# Side-chain replacements in a minibinder against a Novosphingobium winged helix protein

The target is a winged helix DNA-binding protein from Novosphingobium.

Target sequence: MGISGLFGEPAWDILLDVYIAQKSRREIQVSSVCIEAGVPSTTILRWLARLEQEGLIYRASDNVDGRRRYVRLTEAGNALMDRVLDALNVCE

Starting minibinder: SKEEALKEAKEFLKYFQGMVEEIKKEFKEENEEEEDEEELIIKILKLMKENAEEIRFVAIVLLNL

Here is the predicted structure of the unmutated complex.
């Protein structure tokens, strides 16, 4: 199961940032994810590749500028974050 | 130890849920319209971001994530 690898390093922060962006109806660039993480970009890019391999995110190119890449949650990634949010919001 | 980790995670989860309930209460008093539910979710997510390390710990220990 790929979720157990999720809790190394910054993968959690990545998923949370992307989920927040989606709920705010905003696109989030790969570069923005790297800046927010506070760790070297190569580390973030490695985790993005890992999350993509696990089917939780995907990257899309900007139609206007192909050098810009955006990060989005897949249906599985959204379901994972929904499950976490539900579990944390339930007091009973 | 494993037992200490469980206790710490449960204590934080209870604390976090208390903060979430306060946010819900304040939001409900200010925003009785249903169309603002996304705004509430965003507020909760920002609280999660502010406590990301602790939430990760809870998720690992208590939620097996």
């Amino acid at each position: 199961m790929g979720i157990s690898g999720l809790f190394g390093e910054p993968a959690w922060d990545i998923l949370l940032d992307v989920y927040i962006a989606q709920k705010s109806r905003r696109e989030i660039q790969v570069s923005s994810v790297c800046i927010e993480a506070g760790v070297p970009s190569t580390t973030i890019l490695r985790w993005l590749a890992r999350l993509e391999q696990e089917g939780l995110i995907y990257r899309a190119s900007d139609n206007v500028d192909g050098r810009r890449r955006y990060v989005r949650l897949t249906e599985a990634g959204n379901a994972l974050m929904d499950r976490v949010l539900d579990a944390l919001n339930v007091c009973e | 130890s494993k037992e200490e980790a469980l206790k710490e995670a449960k204590e934080f989860l209870k604390y976090f849920q208390g903060m979430v309930e306060e946010i819900k209460k304040e939001f409900k008093e200010e925003n009785e319209e249903e169309e603002d539910e996304e705004e509430l979710i965003i507020k909760i997510l920002k609280l999660m971001k502010e406590n990301a390390e602790e939430i990760r710990f809870v998720a690992i220990v208590l939620l097996n994530l």

Every structure and every effect on binding described here comes from calculation rather than experiment.

## The binder's second helix and neighbouring contacts

The first variant is E38Q/N51Y. Binder Glu38 forms a salt bridge with target Arg25, while Asn51 has no stable partner. The pair is predicted to be tolerated, without gain, so the starting sequence remains the working design. Gln38 hydrogen-bonds to the backbone of target Lys23, perhaps offsetting the lost bridge, and Tyr51 stays unengaged.

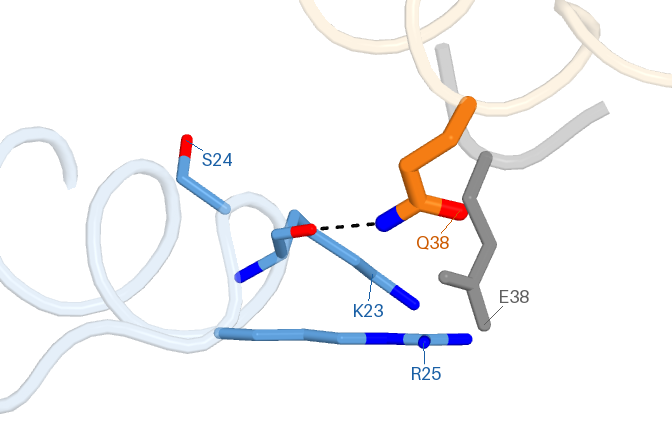
E38Q beside target Lys23, Ser24 and Arg25, with the old side chain gray, the new one orange and target residues blue. Dashes in these pictures mark polar contacts in a single prediction; the text goes by what most predictions agree on, which may be fewer bonds.

K46L/R56M replaces Lys46, which lacks a lasting contact, and Arg56, which lies against target Phe7 and Trp12 and hydrogen-bonds to the Phe7 backbone. The calculation favors this variant, and it becomes the working design. Met56 keeps both aromatic partners, Leu46 grazes target Ile20, and binder Leu65 gains contacts with target Ser4 and Arg83. Nonpolar side chains plausibly suit these hydrophobic surfaces, though neither replacement can be credited alone.

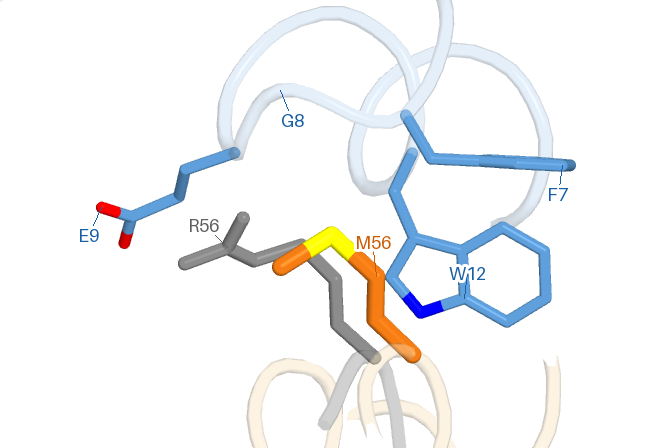
R56M with target Phe7, Gly8, Glu9 and Trp12.

K24Q/K49H changes two lysines: Lys24 hydrogen-bonds to the backbone of target Val90, and Lys49 forms salt bridges with target Asp13 and Asp17. By the model, the variant is far less likely to bind. No reliable complex emerges, possibly because histidine, shorter and mostly neutral, cannot pair with both aspartates.

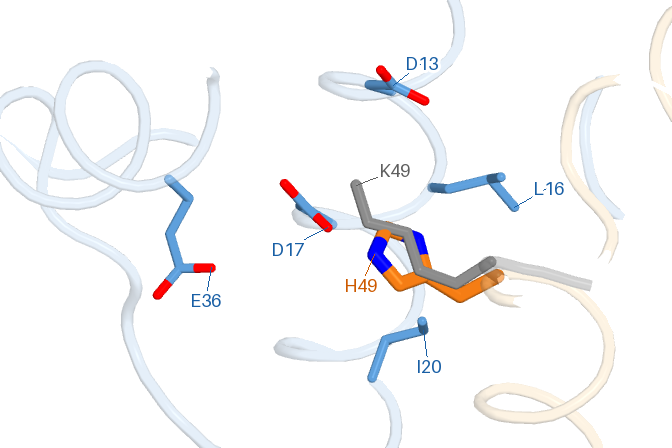
K49H near target Asp13, Leu16, Asp17 and Ile20.

## Around the target's C-terminal residues

In Q17P/E37S, the outgoing Gln17 hydrogen-bonds to the backbone of target Leu88, whereas Glu37 has no regular partner. The replacements are predicted to be severely damaging. The binder cannot be placed with confidence, and a likely cause is that proline, lacking an amide hydrogen, disrupts its first helix.

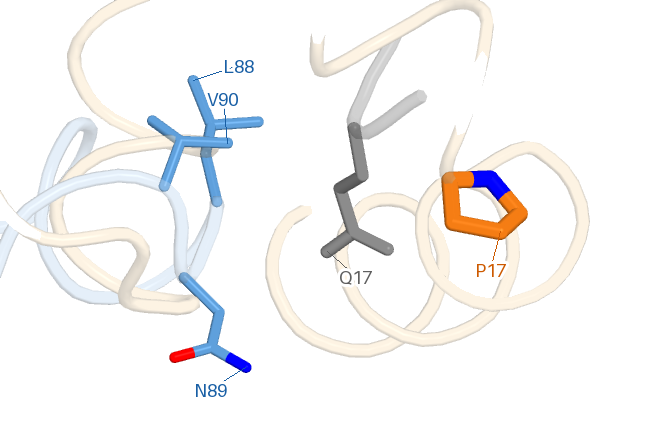
Q17P overlaid on the working design's pose, near target Leu88, Asn89 and Val90.

L13F/A59L enlarges Leu13, which rests on target Leu88, and Ala59, which has no consistent contact in the working design. This is predicted to improve binding greatly, and both replacements are carried forward. Phe13 still meets Leu88, while Leu59 reaches target Ile3, Trp12, Val84 and Leu88. Binder Met56 also gains target Ile3 and Leu6. The contacts suggest that leucine fills a hydrophobic hollow, although Phe13 may share the credit.

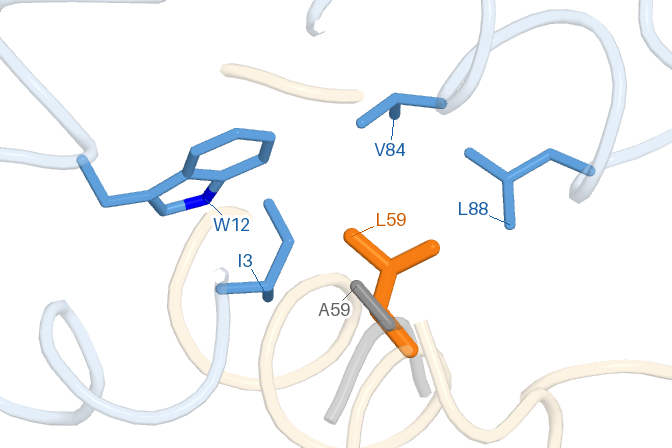
A59L among target Ile3, Trp12, Val84 and Leu88.

V20F/V58N alters two valines that only brush the target, at Val90 and Leu88 respectively. The calculation strongly disfavors the variant and yields no dependable arrangement. Such light contacts explain little, but a bulky ring or a polar amide might upset the binder's own packing.

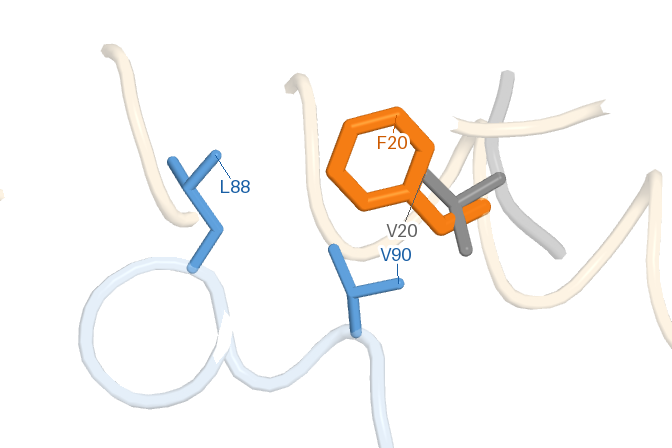
V20F beside target Leu88 and Val90.

A5M/N64G involves residues near the binder's two ends, neither in sustained contact with the target. Predicted binding is essentially unchanged, and the working design stands. The new residues are equally unengaged, which probably accounts for the indifference.

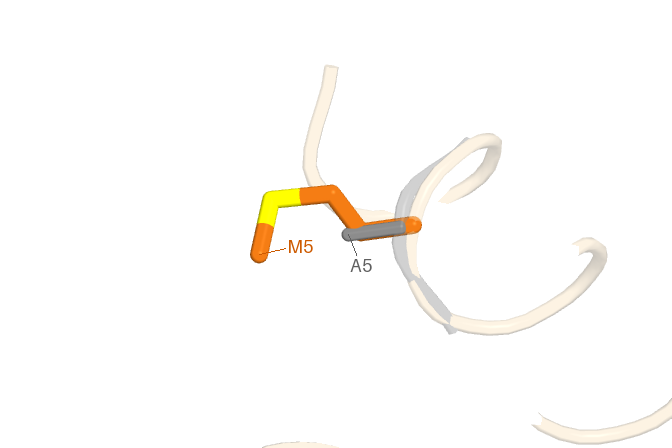
A5M, with no target residue close enough to be drawn.

In K24R/A52T, the original Lys24 hydrogen-bonds to the backbones of target Val90 and Glu92, and the Ala52 backbone bonds to target Trp12. The pair is predicted to impair binding. Arg24 keeps only the Val90 bond, while Thr52 adds packing against Trp12 and a hydrogen bond to target Asp13. Binder Phe16 and Met56 lose target Leu88 and Leu6 respectively, hinting that the binder sits less snugly.

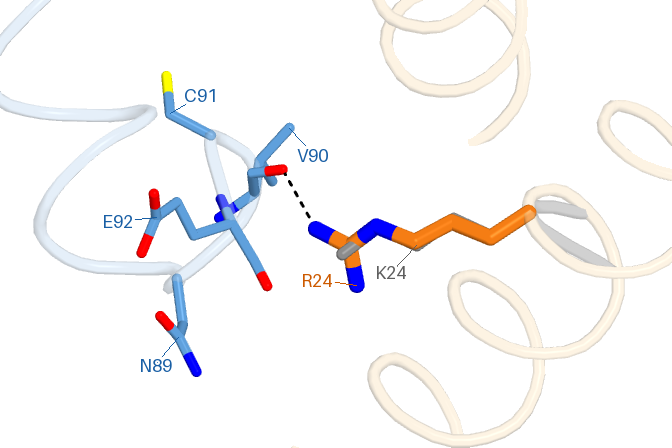
K24R with target Asn89, Val90, Cys91 and Glu92.

F13Y/E53D adds a hydroxyl to Phe13, which lies on target Leu88, and shortens Glu53, which skims target Phe7. The model finds the variant about as likely to bind, and it is not adopted. Tyr13 keeps its packing and hydrogen-bonds to the Leu88 backbone, but Asp53 sits near the like charge of target Asp13. These effects may cancel.

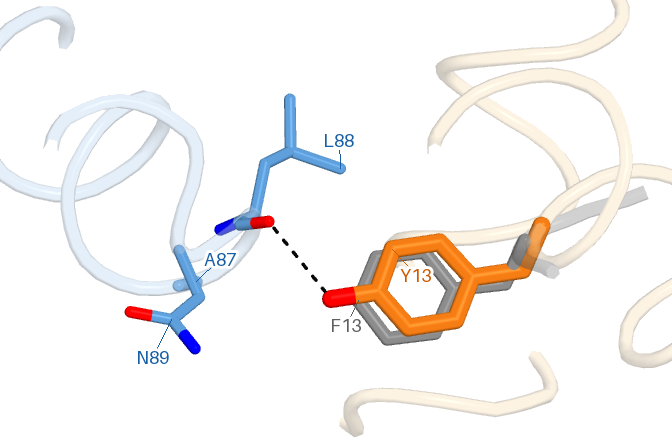
F13Y beside target Ala87, Leu88 and Asn89.

## The target's aspartate-bearing helix and hydrophobic hollow

I42P/K49A replaces Ile42, which rests against target Lys23 and Ser24, and Lys49, which bridges target Asp13 and Asp17 and touches Leu16. The predicted damage is large. No convincing complex forms, plausibly because proline distorts the second helix, alanine forfeits the salt bridges, or both.

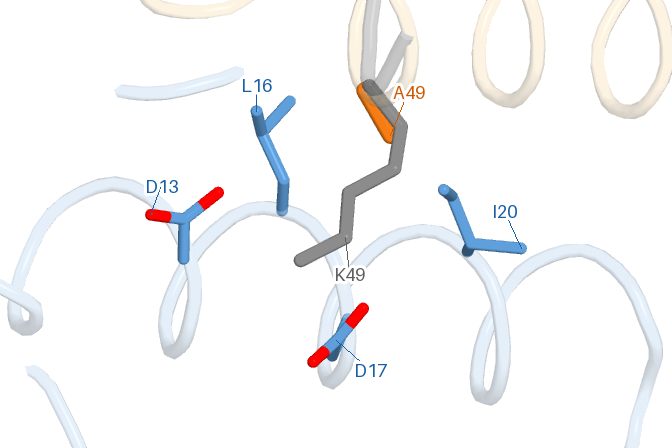
K49A overlaid on the working design's pose, near target Asp13, Leu16, Asp17 and Ile20.

L59V/L63S shortens Leu59, seated in the hollow, and Leu63, which covers target Ala87. The variant is less likely to bind, by the model. Val59 reaches only target Leu88, and Ser63 hardly meets Ala87, so reduced hydrophobic burial is the probable cost.

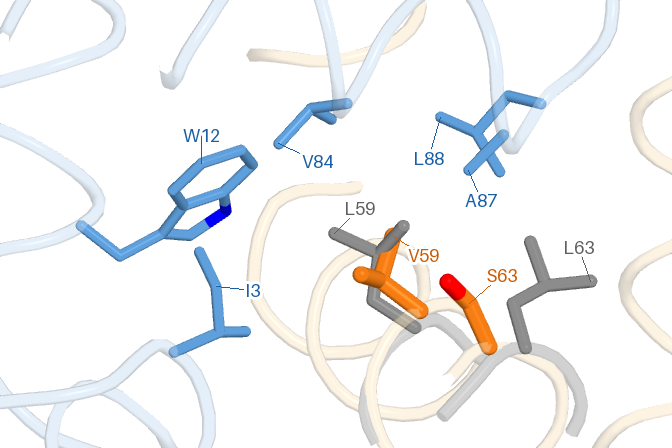
L59V/L63S with target Ile3, Trp12, Val84, Ala87 and Leu88.

A52S/I55M changes Ala52, whose backbone bonds to target Trp12, and Ile55, which lightly touches target Trp12 and Leu88. It is disfavored by the calculation. Ser52 hydrogen-bonds to target Asp13 and Met55 settles against Leu88, but binder Met56 loses target Ile3 and Leu6, and binder Glu53 approaches the negative charge of target Glu9. As with threonine at 52, losses elsewhere appear to outweigh a new hydrogen bond.

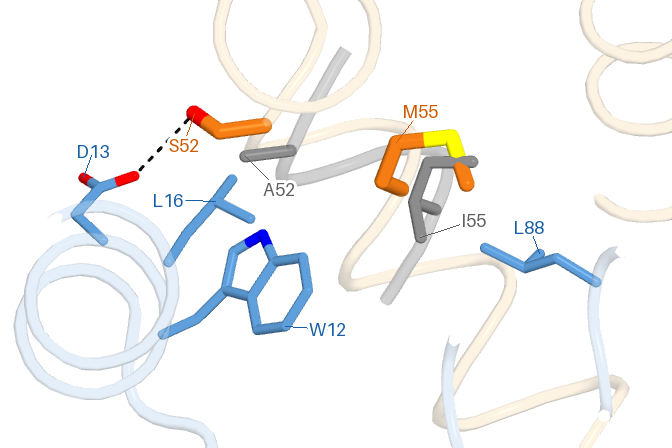
A52S/I55M with target Trp12, Asp13, Leu16 and Leu88.

L59F/I60L alters Leu59 in the hollow together with Ile60, which contacts target Ile3, Ser4 and Phe7. This is predicted to impair binding severely. Phe59 lies against target Val84, Ala87 and Leu88 but misses Ile3 and Trp12, and Leu60 retains only Phe7. The ring may fit the hollow poorly, though the losses at 60 could matter as much.

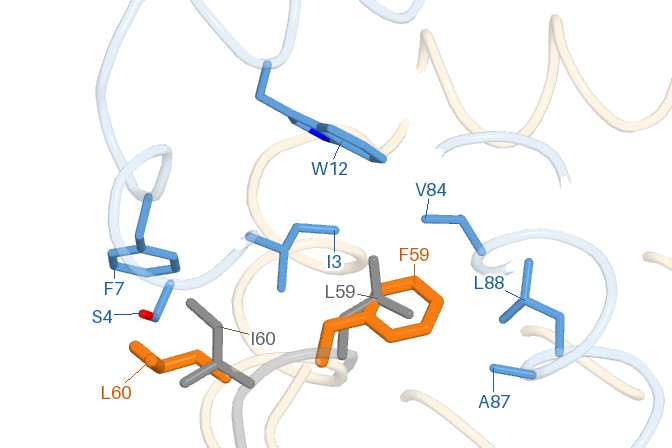
L59F/I60L among target Ile3, Phe7, Trp12, Val84 and Leu88.

E38W/L46W puts tryptophans in place of Glu38, paired with target Arg25, and Leu46, now resting on target Ile20. The variant is predicted to be damaging. Trp38 merely grazes target Lys23, and Trp46 finds no partner beyond Ile20. Since the Gln38 variant tolerates losing the salt bridge, the cost may lie in exposed bulk with no compensating hydrogen bond.

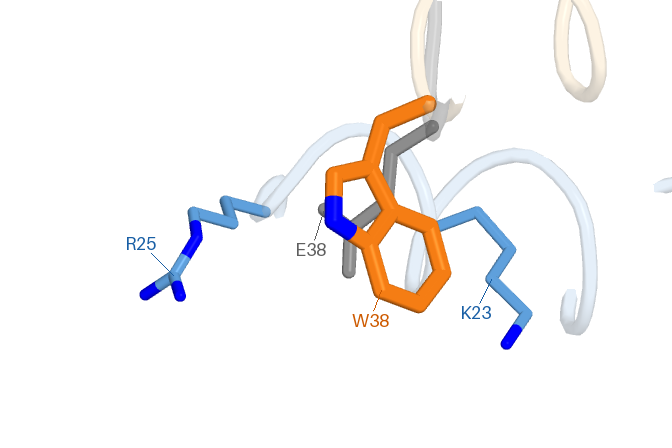
E38W beside target Lys23 and Arg25.

K24T/I42E exchanges Lys24, bonded to the backbones of target Val90 and Glu92, and Ile42, set against target Lys23 and Ser24. By the model, binding becomes much less likely, and the binder's placement is uncertain. Threonine may be too short for those bonds, and glutamate may substitute poorly for nonpolar packing despite the nearby target lysine.

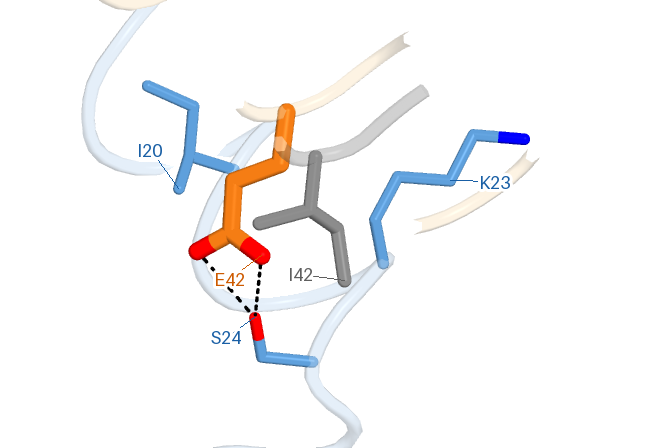
I42E near target Ile20, Lys23 and Ser24.

## Around the target's Phe7 loop

M56Y/V58L replaces Met56, which spans target Ile3, Leu6, Phe7 and Trp12, and Val58, in marginal contact with target Leu88. The calculation shows no clear preference, so the working design is kept. Tyr56 trades Leu6 and Phe7 for target Gly8 and Glu9, hydrogen-bonding to the Gly8 backbone, and Leu58 meets Leu88 more fully. Binder Lys49 loses its bridge to target Asp13, so gains and losses seem to balance.

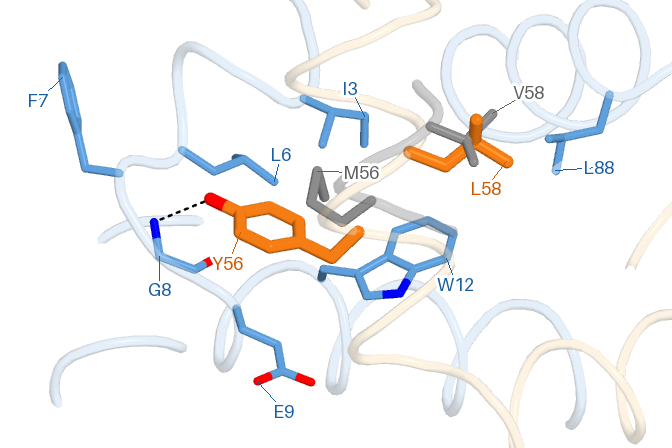
M56Y/V58L with target Ile3, Leu6, Phe7, Gly8, Glu9, Trp12 and Leu88.

K49R/E53L changes Lys49, the partner of target Asp13, Leu16 and Asp17, and Glu53, at the edge of target Phe7. The pair is predicted to be tolerated but offers no advantage and is not retained. Arg49 preserves both salt bridges, suggesting that either long, positive side chain serves here. Leu53 meets target Glu9, while binder Met56 loses several hydrophobic contacts, perhaps offsetting any gain.

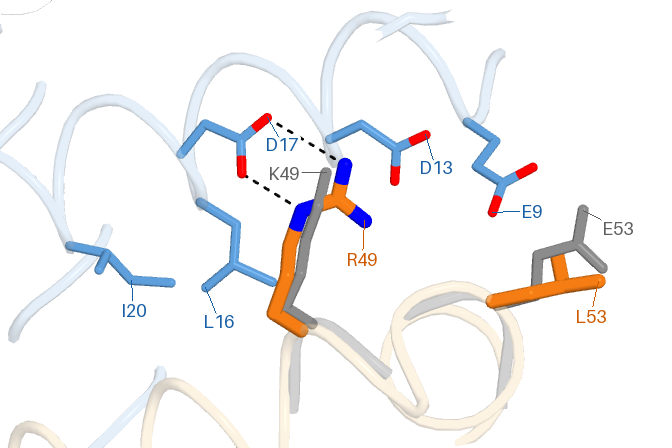
K49R/E53L with target Glu9, Asp13, Leu16, Asp17 and Ile20.

## The interface as a whole

The best design carries L13F/K46L/R56M/A59L. Its interface is confidently modelled, and the calculation strongly favors it over the start.

Final sequence: SKEEALKEAKEFFKYFQGMVEEIKKEFKEENEEEEDEEELIIKILLLMKENAEEIMFVLIVLLNL

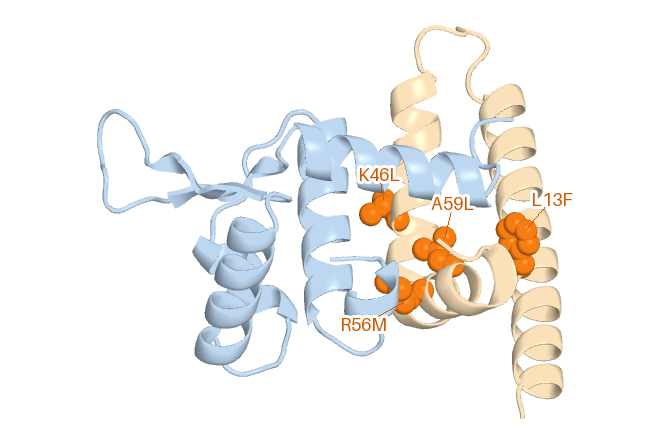
The final complex, with the target pale blue, the binder pale orange and side chains that differ from the start as orange spheres.

The predictions favor well-fitted hydrophobic side chains along the binder's second helix. Leucine at 59 reaches target Ile3, Trp12, Val84 and Leu88, while Met56 and Ile60 cover the region around target Phe7, and Leu63 covers target Ala87. Binder Ile42, Leu45 and Leu46 line the target helix from Tyr19 to Ser24. An aromatic ring at binder position 13 suits target Leu88, and tyrosine appears acceptable at 56. The favored polar contacts are lysine or arginine at 49, facing target Asp13 and Asp17, and lysine at 24, reaching the target's C-terminal backbone.

The calculation disfavors variants with proline in a helix, valine or phenylalanine at 59, serine or threonine at 52, glutamate at 42, or no positive charge at 49. The same holds for tryptophans at 38 and 46, and for phenylalanine at 20 with asparagine at 58. Because all replacements come in pairs, each preference at a single position remains an inference.